# Minibinder variants against dihydrolipoamide acetyltransferase

Target, dihydrolipoamide acetyltransferase: METVKLRATPAARALARRLGVKLTNVTGTGYKGRIHRDDIAGFNYEEKIHVSPLARRIAEEHDIELKGIRGSGHNHKIMKEDVLQLISDPQIKEMLTRDKLAEPTAPPRPAAASQQPAAPATPATAKAATPAASPAPAGLAGSTETVPMTQMRKIISKRMMESYFGIPSFIQTWEVDMTNLLALRKQLIEPIKEKTGKKLTVTDLISVAVVKTLMKHKQINASLNKEGTEITYHNYVNLGMAVGMEEGLLVPVVKNADRMNLSEFVVALKDLTERTFSKKLLPDEQAGSTFSISNLGMYGVDEFTAIINQPNAAILSVASTQERIVPINGEAVVRPIMKISLTSDHRIIDGLTAARFMTDLKALLENPMTLLI

Starting binder: SREERRLFMIMQKAYFQLDDDEKFIRRLAEELREYIEEGGELDEEEVVRELKEIFEEQGEDFDEEEFRELLRR

A model of the two together, with the target as the first chain:
Amino acid sequence: METVKLRATPAARALARRLGVKLTNVTGTGYKGRIHRDDIAGFNYEEKIHVSPLARRIAEEHDIELKGIRGSGHNHKIMKEDVLQLISDPQIKEMLTRDKLAEPTAPPRPAAASQQPAAPATPATAKAATPAASPAPAGLAGSTETVPMTQMRKIISKRMMESYFGIPSFIQTWEVDMTNLLALRKQLIEPIKEKTGKKLTVTDLISVAVVKTLMKHKQINASLNKEGTEITYHNYVNLGMAVGMEEGLLVPVVKNADRMNLSEFVVALKDLTERTFSKKLLPDEQAGSTFSISNLGMYGVDEFTAIINQPNAAILSVASTQERIVPINGEAVVRPIMKISLTSDHRIIDGLTAARFMTDLKALLENPMTLLI
Amino acid sequence: SREERRLFMIMQKAYFQLDDDEKFIRRLAEELREYIEEGGELDEEEVVRELKEIFEEQGEDFDEEEFRELLRR
């Protein structure tokens, strides 16, 4: 059976932590049941008390009511240290020992007992003055460090400068409603896993949509020679995927991506990215792209723009998918919205050409069943 | 810095290679432990939160308690 997994915003998680509300008991109103802050605020606070046996015994010995107290243990479990801290403050102890009064309308106790970092050896009392102590003048604090650029970094820097200053680029940013794509992914995870042994990602679906759209928009998939005098149109797609590494940026290339079905693409991209991360990517696997994608979705970026990977004519920036309120049939509805930006070489691509590509790409991402054909 | 770029790479692995397979989760935890053992600074709560968000954007579940245990091994 599936493990209980929780979808909640950071604000909802923080509020649940403060209030001691178990997210598994909360019904979310967001995308795919994502729990928002308001769902927590309206939740009935009658919960079973999650407490260690030792903490419970100490609380009983001192007539301390644990209802509404958030612990420092796993899933806010009340540990003995939490109870001892409560006992050590007479004002708090007095308030808690009056548990027979009506349920308070005031918020639960502050999250102080659960705000400690994962450094369990730090007592909360007399050492509170320690953060004001001046640090010892040791190590590198407050100093500067100058290091030479690596050879790879120098090459990247040169290429980025040439692209930025040598290409009259322009940018279009579009919003994509990811509802249907995410639903399609869920339907396809098991068939793809069975066929390939690999788990389908949203990035796989976005990439295949880009490949299919590029085949209909030759100018977006084009290359320009260094002199700016010859345009090469490709009747194939070699998709570059920018990947950040400790040493710099690498761009593994999925060659002939236009000839792959979804299963084949999943395998190819997983293989290339795995070998990129393990530093086993071959030199010719980093060359020959006709179009590039830069994906920073893992960092919560609202939107960003990228520098064209010469000699490509364009590059697509993929930002994070975030829940946003949008009007649908005149009602405010929460939808998973992703922003994509196309940076285009204006020597090859004009505004209408870029807009037609992005219109088709957006439509495909929002109505993705045709990715299967 | 080199430490920041290594942490960035680990989070990219989670995003690009996403899997809820036990082997994948264990390997990810091992890389973070190695990062810490080599002197990297890690805000465990922030990393766990970010990983959970990555999985949730894909519609996947992430077991925070199990992952924290793997980090402490």

All structures and binding outcomes here were predicted by computation, and none was measured.

## The binder's first helix and the loop after it

The first variant was F16T+E64Y, in helices 1 and 4. The starting binder could not be placed reliably on the target, so neither old residue had assignable contacts. Predicted binding was reduced. The variant's position was also uncertain, leaving no structural explanation, and the starting binder remained the template for further mutations.

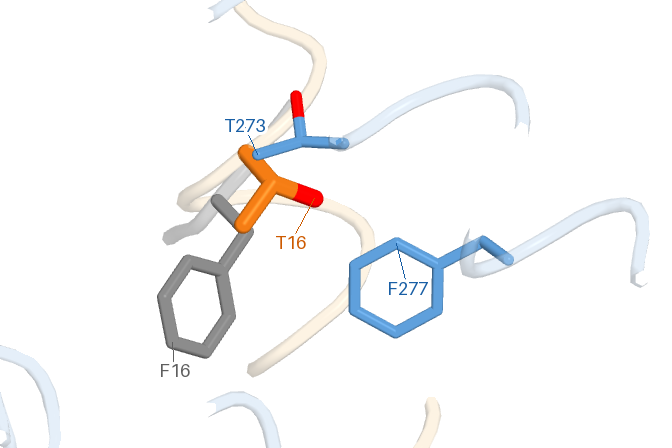
F16T near target T273 and F277, with the old binder overlaid on the new pose (old side chain gray, new one orange, target residues blue). In every panel, a dashed line is a polar contact in that particular model; only those that persist from model to model count as bonds in the text.

Q17E+L18P+E57S altered helix 1, the following loop and helix 3, again at positions without defined partners. The set was computed to be unfavorable and was dropped. No dependable binding mode emerged to show why.

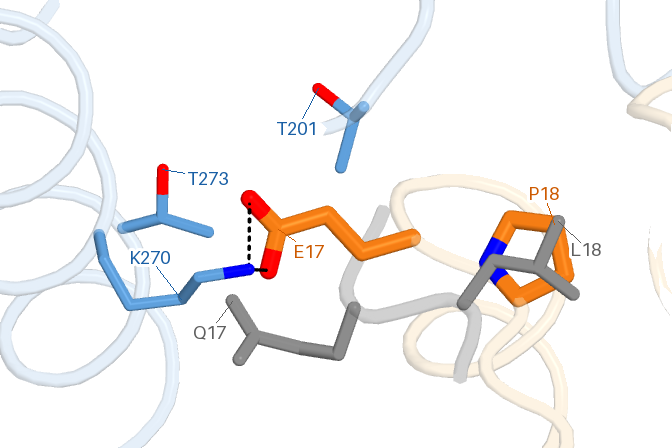
Q17E and L18P near target T201, K270 and T273, with the old binder overlaid on the new pose.

## Binder helices 1 and 3

M9V+E53R shortened a hydrophobic residue in helix 1 and reversed a charge in helix 3, neither with known contacts. The modelled interaction got stronger, and this variant became the template. The binder now had a defined position: V9 rested against target M245, E246 and F277, while R53 hydrogen-bonded to the backbone of target G297 and M298. A compact valine plausibly suited that largely nonpolar patch, and arginine can donate hydrogen bonds to backbone carbonyls, so either mutation could have helped.

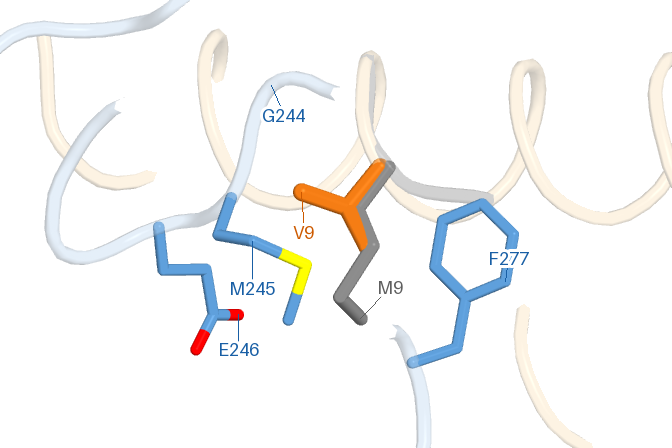
M9V beside target M245, E246 and F277, with the old binder overlaid on the new pose.

In Y15T+E44I, the original tyrosine lay against target N295, G297 and M298 and hydrogen-bonded to N295, whereas E44 had no lasting partner. The pair was predicted to be damaging and was not kept. The binder no longer docked reliably, perhaps because threonine was too short to replace the ring.

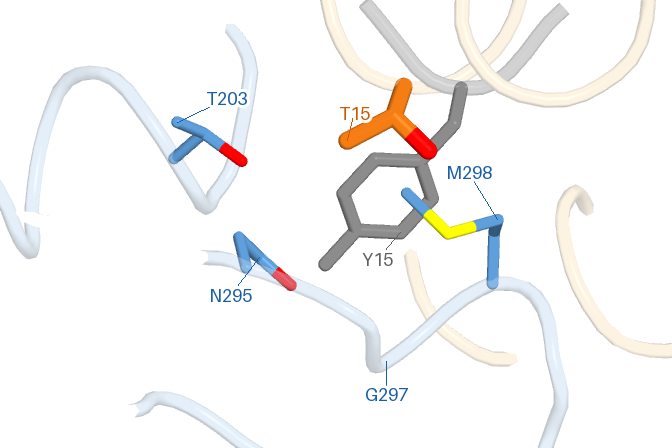
Y15T beside target N295, G297 and M298.

E44I+R53Q combined the same mutation at position 44 with replacement of the arginine bonded to target G297 and M298. The modelled interaction weakened, so the template stood. Q53 only grazed target G297, Y299, G300 and S320, and the binder shifted, bringing its F16 against target V243. Losing the backbone hydrogen bonds was a plausible cost, although E44I was never tested alone.

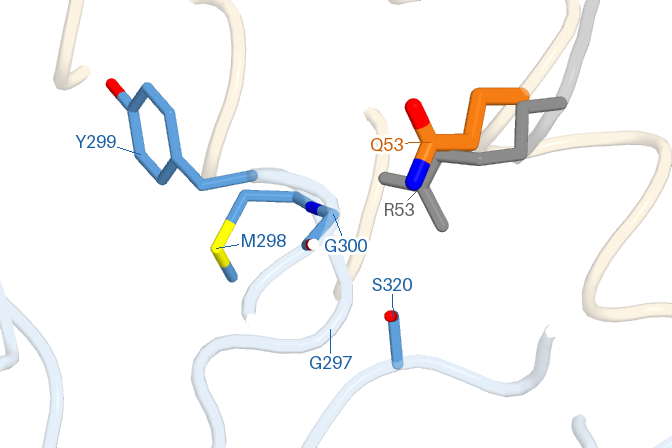
R53Q near target G297, M298, Y299, G300 and S320.

Next came R5Y+R72S. Binder R5 touched and hydrogen-bonded to target T125 and sat near the like charge of target R153; R72 had no regular contact. Predicted binding was sharply reduced, and both arginines were retained. The variant had no reliable placement. Any relief of charge repulsion was apparently outweighed, possibly by the loss of R5's hydrogen bonding.

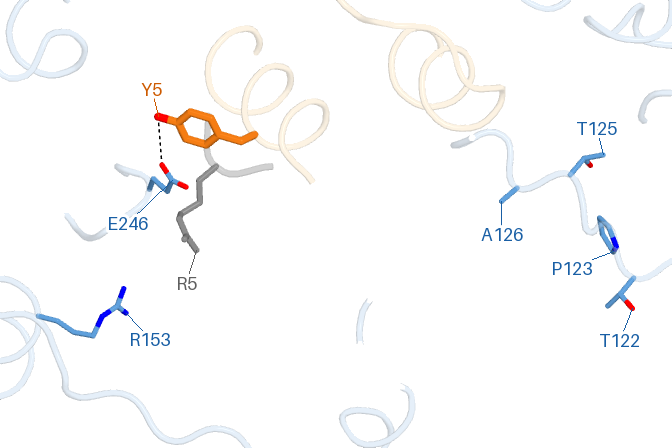
R5Y with target T125, R153 and E246.

Of the residues mutated in L42N+I54V+E64Y, only I54 consistently touched the target, at M298. The combination was predicted to be advantageous and was carried forward. V54 merely brushed target M298, N42 brushed target K77, and Y64 found no steady partner. The binder moved, setting its L18 against target K199 and T201 and its D20 against K199. It gave up R53's backbone hydrogen bonds and a salt bridge from its R6 to target E246. The benefit may have come from this repositioning, which could not be traced to one mutation.

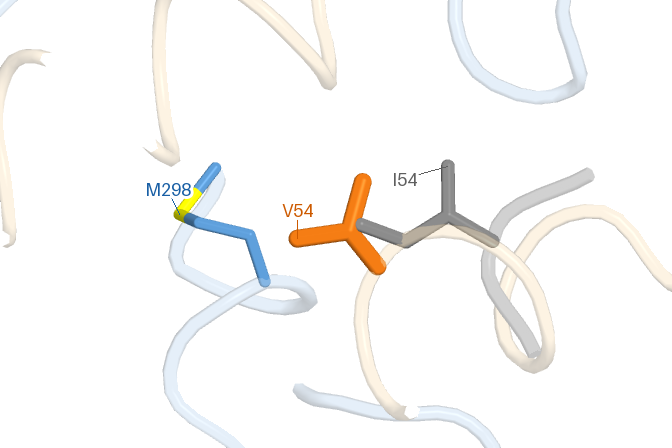
I54V beside target M298.

## Helix 1 facing target Y299 and T273

F8M+E45D replaced a ring lying against target L296, M298 and Y299, along with a glutamate that had no stable contact. Predicted binding was essentially unchanged, and the template was kept. M8 touched target G244 and Y299 and made a backbone hydrogen bond to Y299. Binder Q17 reached target F277 and R53 regained its bond to target M298, but E57 lost its hold on target G297, S320 and T321. Gains and losses may have cancelled.

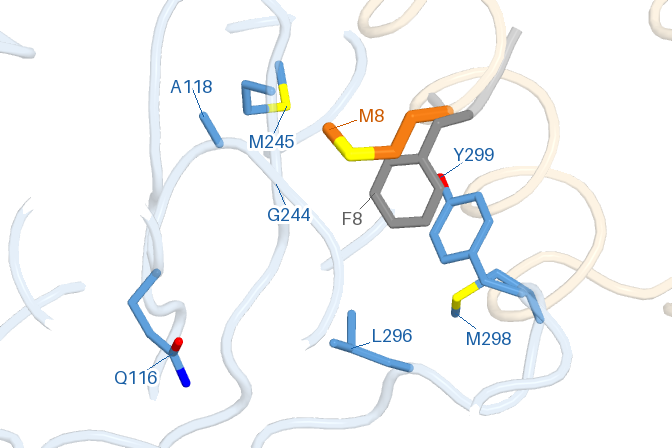
F8M among target G244, L296, M298 and Y299.

F8I+R72D exchanged the same ring for a branched side chain and reversed the charge of the unengaged R72. This was predicted to impair binding and was set aside. I8 touched and backbone-bonded to target Y299 but missed L296 and M298, while D72 reached target A8, T9 and R13. Binder Y15 and Q17 gained contacts, but L18 left target K199. Isoleucine may have fitted less well than flexible methionine, though R72D could equally have been responsible.

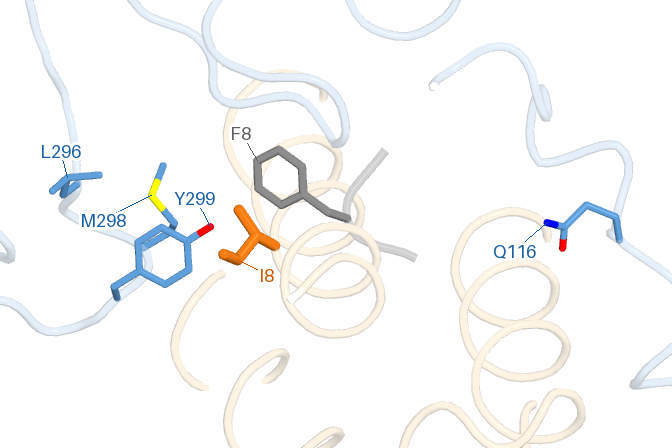
F8I beside target L296, M298 and Y299.

In Q17V+R72H, the outgoing glutamine hydrogen-bonded to target T273 and the backbone of K270 and leaned on E274; R72 had no steady partner. The modelled interaction got weaker, and neither mutation was adopted. V17 lay against target T273, E274 and F277. Binder F16 and L18 added contacts, while Q58 left target T201. Valine's side chain cannot hydrogen-bond, and the extra packing probably did not compensate.

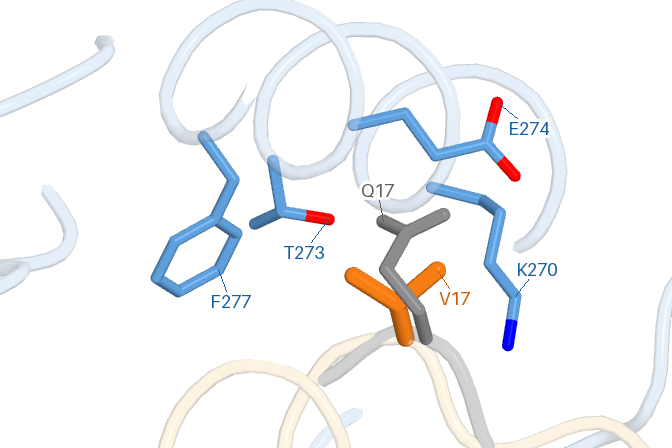
Q17V with target K270, T273, E274 and F277.

## Helix 3 facing target T321

E57D+R73Q shortened a glutamate that touched target G297, S320 and T321 and bonded to the T321 backbone. It also neutralized the binder's terminal arginine, which had no persistent contact. Predicted binding improved, making this the new template. D57 kept the G297 contact and the T321 bond, Q73 remained free, and binder F8 slipped off target M298. These contacts did not explain the gain.

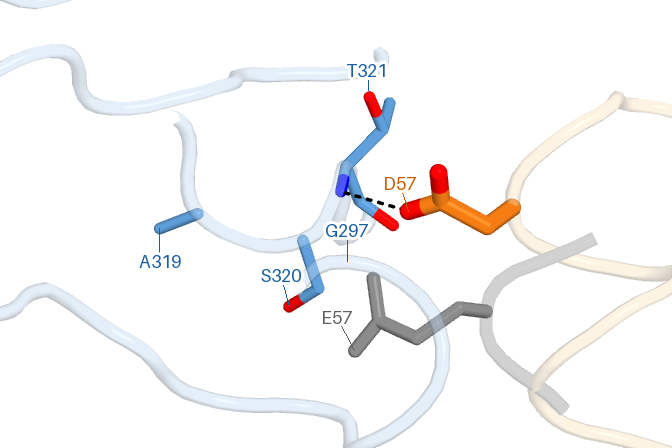
E57D beside target G297, S320 and T321.

## Helix 1 and the binder's outer surface

R5F+G39Y introduced two aromatic rings. In this template R5 lay close to target R153, and G39, in helix 2, had no steady target contact. The pair was computed to be strongly unfavorable and was discarded. As with the R5Y variant, the binder lost its defined position. This suggested that position 5 suited a flexible polar side chain better than a ring, although each variant carried a second mutation.

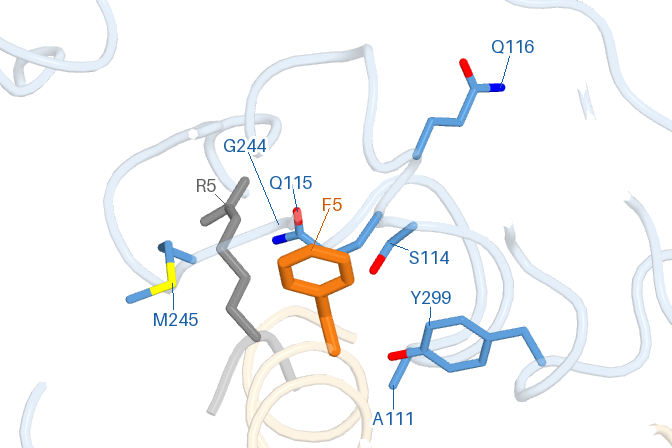
R5F near target G244, M245 and Y299, with the variant overlaid on the template's pose.

E38D+E41R changed two glutamates, in helix 2 and the next loop, that made no sustained contact with the target. The mutations were predicted to be tolerated, with no clear gain, and were not retained. Neither new residue engaged the target steadily, consistent with the neutral result, though binder L18 drifted from target T201.

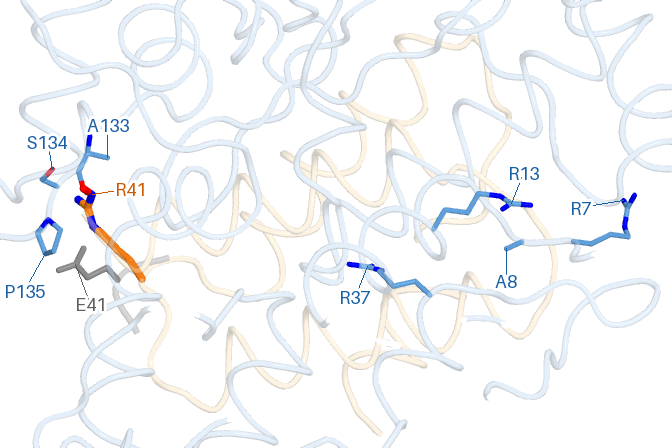
E41R with target R7, R13, R37 and S134.

Q17Y+G40E replaced the glutamine bonded to target K270 and T273, plus a loop glycine with no regular partner. The modelled interaction became much weaker, and the template stayed. Y17 touched target T273, E274 and F277 and bonded to the backbone of the first two. Binder F16 gained a backbone bond to target K270, while L18 left T201. Like valine, tyrosine lacked glutamine's bond to the K270 backbone, which may have mattered. Replacing glycine could also have strained the loop.

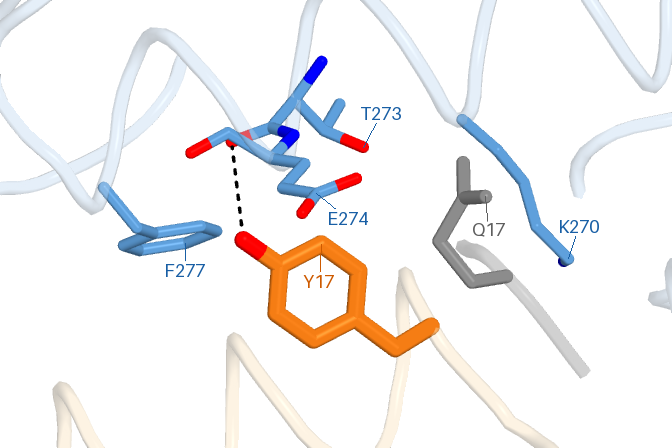
Q17Y with target K270, T273, E274 and F277.

## Helix 1 and the end of helix 3

In F8M+G59D, the phenylalanine had rested on target G244, L296 and Y299, while the loop glycine only skimmed target L182 and K186. The pair was computed to be favorable and entered the template. D59 settled against both L182 and K186, forming a salt bridge and a backbone hydrogen bond with the lysine. M8 touched and backbone-bonded to target Y299, and binder Q58 left target T201. Since the earlier F8M variant had been neutral, the new charge pair was a plausible explanation, but G59D was not tested alone.

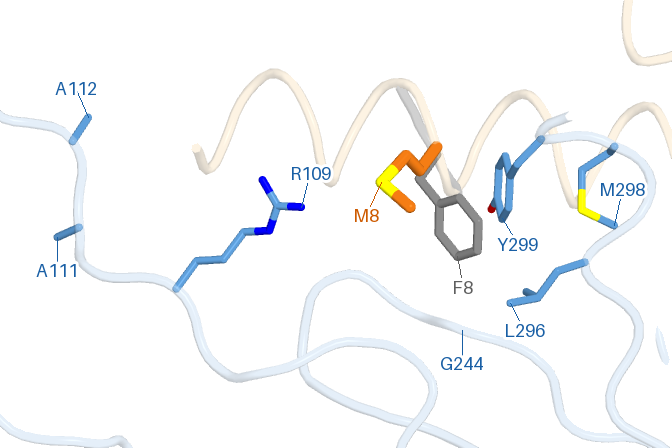
F8M with target G244, L296, M298 and Y299.

Y15L+Q58V replaced a ring lying on target N295 and M298, and a glutamine that touched target V202, bonded to its backbone and made a backbone bond to target R185. Predicted binding was greatly reduced, and the variant was rejected. L15 kept only the M298 contact and V58 only the R185 bond. Binder D57 lost target G297 and T321, and D59 no longer rested on target K186. New salt bridges, from binder D59 to target K199 and binder E60 to target K186, apparently could not make up for what the two shorter, nonpolar side chains gave up.

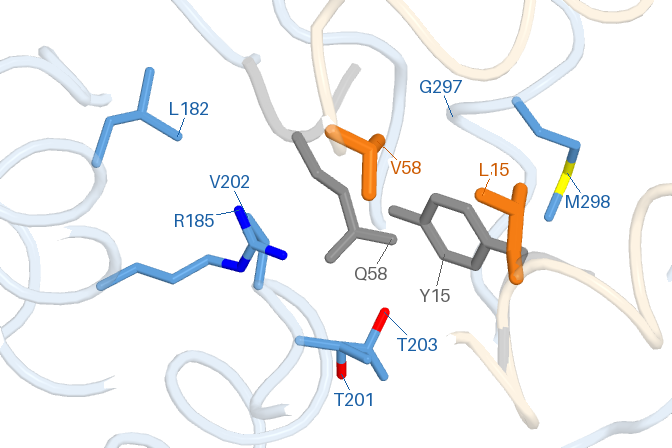
Y15L and Q58V with target R185, T201, V202, G297 and M298.

## The whole interface

The best design carried F8M+M9V+L42N+E53R+I54V+E57D+G59D+E64Y+R73Q. Its predicted binding was far better than the starting binder's, and its interface was modelled with confidence.

Final binder: SREERRLMVIMQKAYFQLDDDEKFIRRLAEELREYIEEGGENDEEEVVRELKRVFEDQDEDFDYEEFRELLRQ

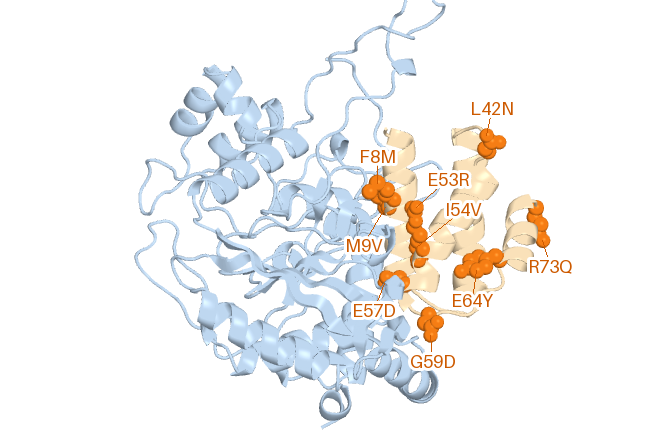
The final complex, with the target pale blue, the binder pale orange and side chains that differ from the start as orange spheres.

The predictions favored a first helix that covered the target's nonpolar surface. Binder V9 and F16 met target F277 and nearby methionines, M8 met target Y299, and the Y15 ring lay on target N295 and M298. Position 8 appeared to accept methionine or phenylalanine. Glutamines supplied hydrogen bonds alongside this packing, from Q12 to target G244 and Y299 and from Q17 to target K270 and T273. Binder R5 bonded to the backbone of target M245 and G248 despite the nearby R153.

The target's basic residues were best matched, in the models, by acidic binder loops: D19 and D20 at target K193 and K199, D59 at K186, and E60 at R185 and K199. Beside them, polar D57 and Q58 bonded to the target backbone at T321 and V202.

The predictions argued against aromatic residues at binder position 5, smaller residues at 15, valine or tyrosine at 17, isoleucine at 8 and valine at 58, although each was tested only alongside another mutation. Overall, they favored preserving the helix packing and the hydrogen bonds to the target backbone over trading them for new contacts elsewhere.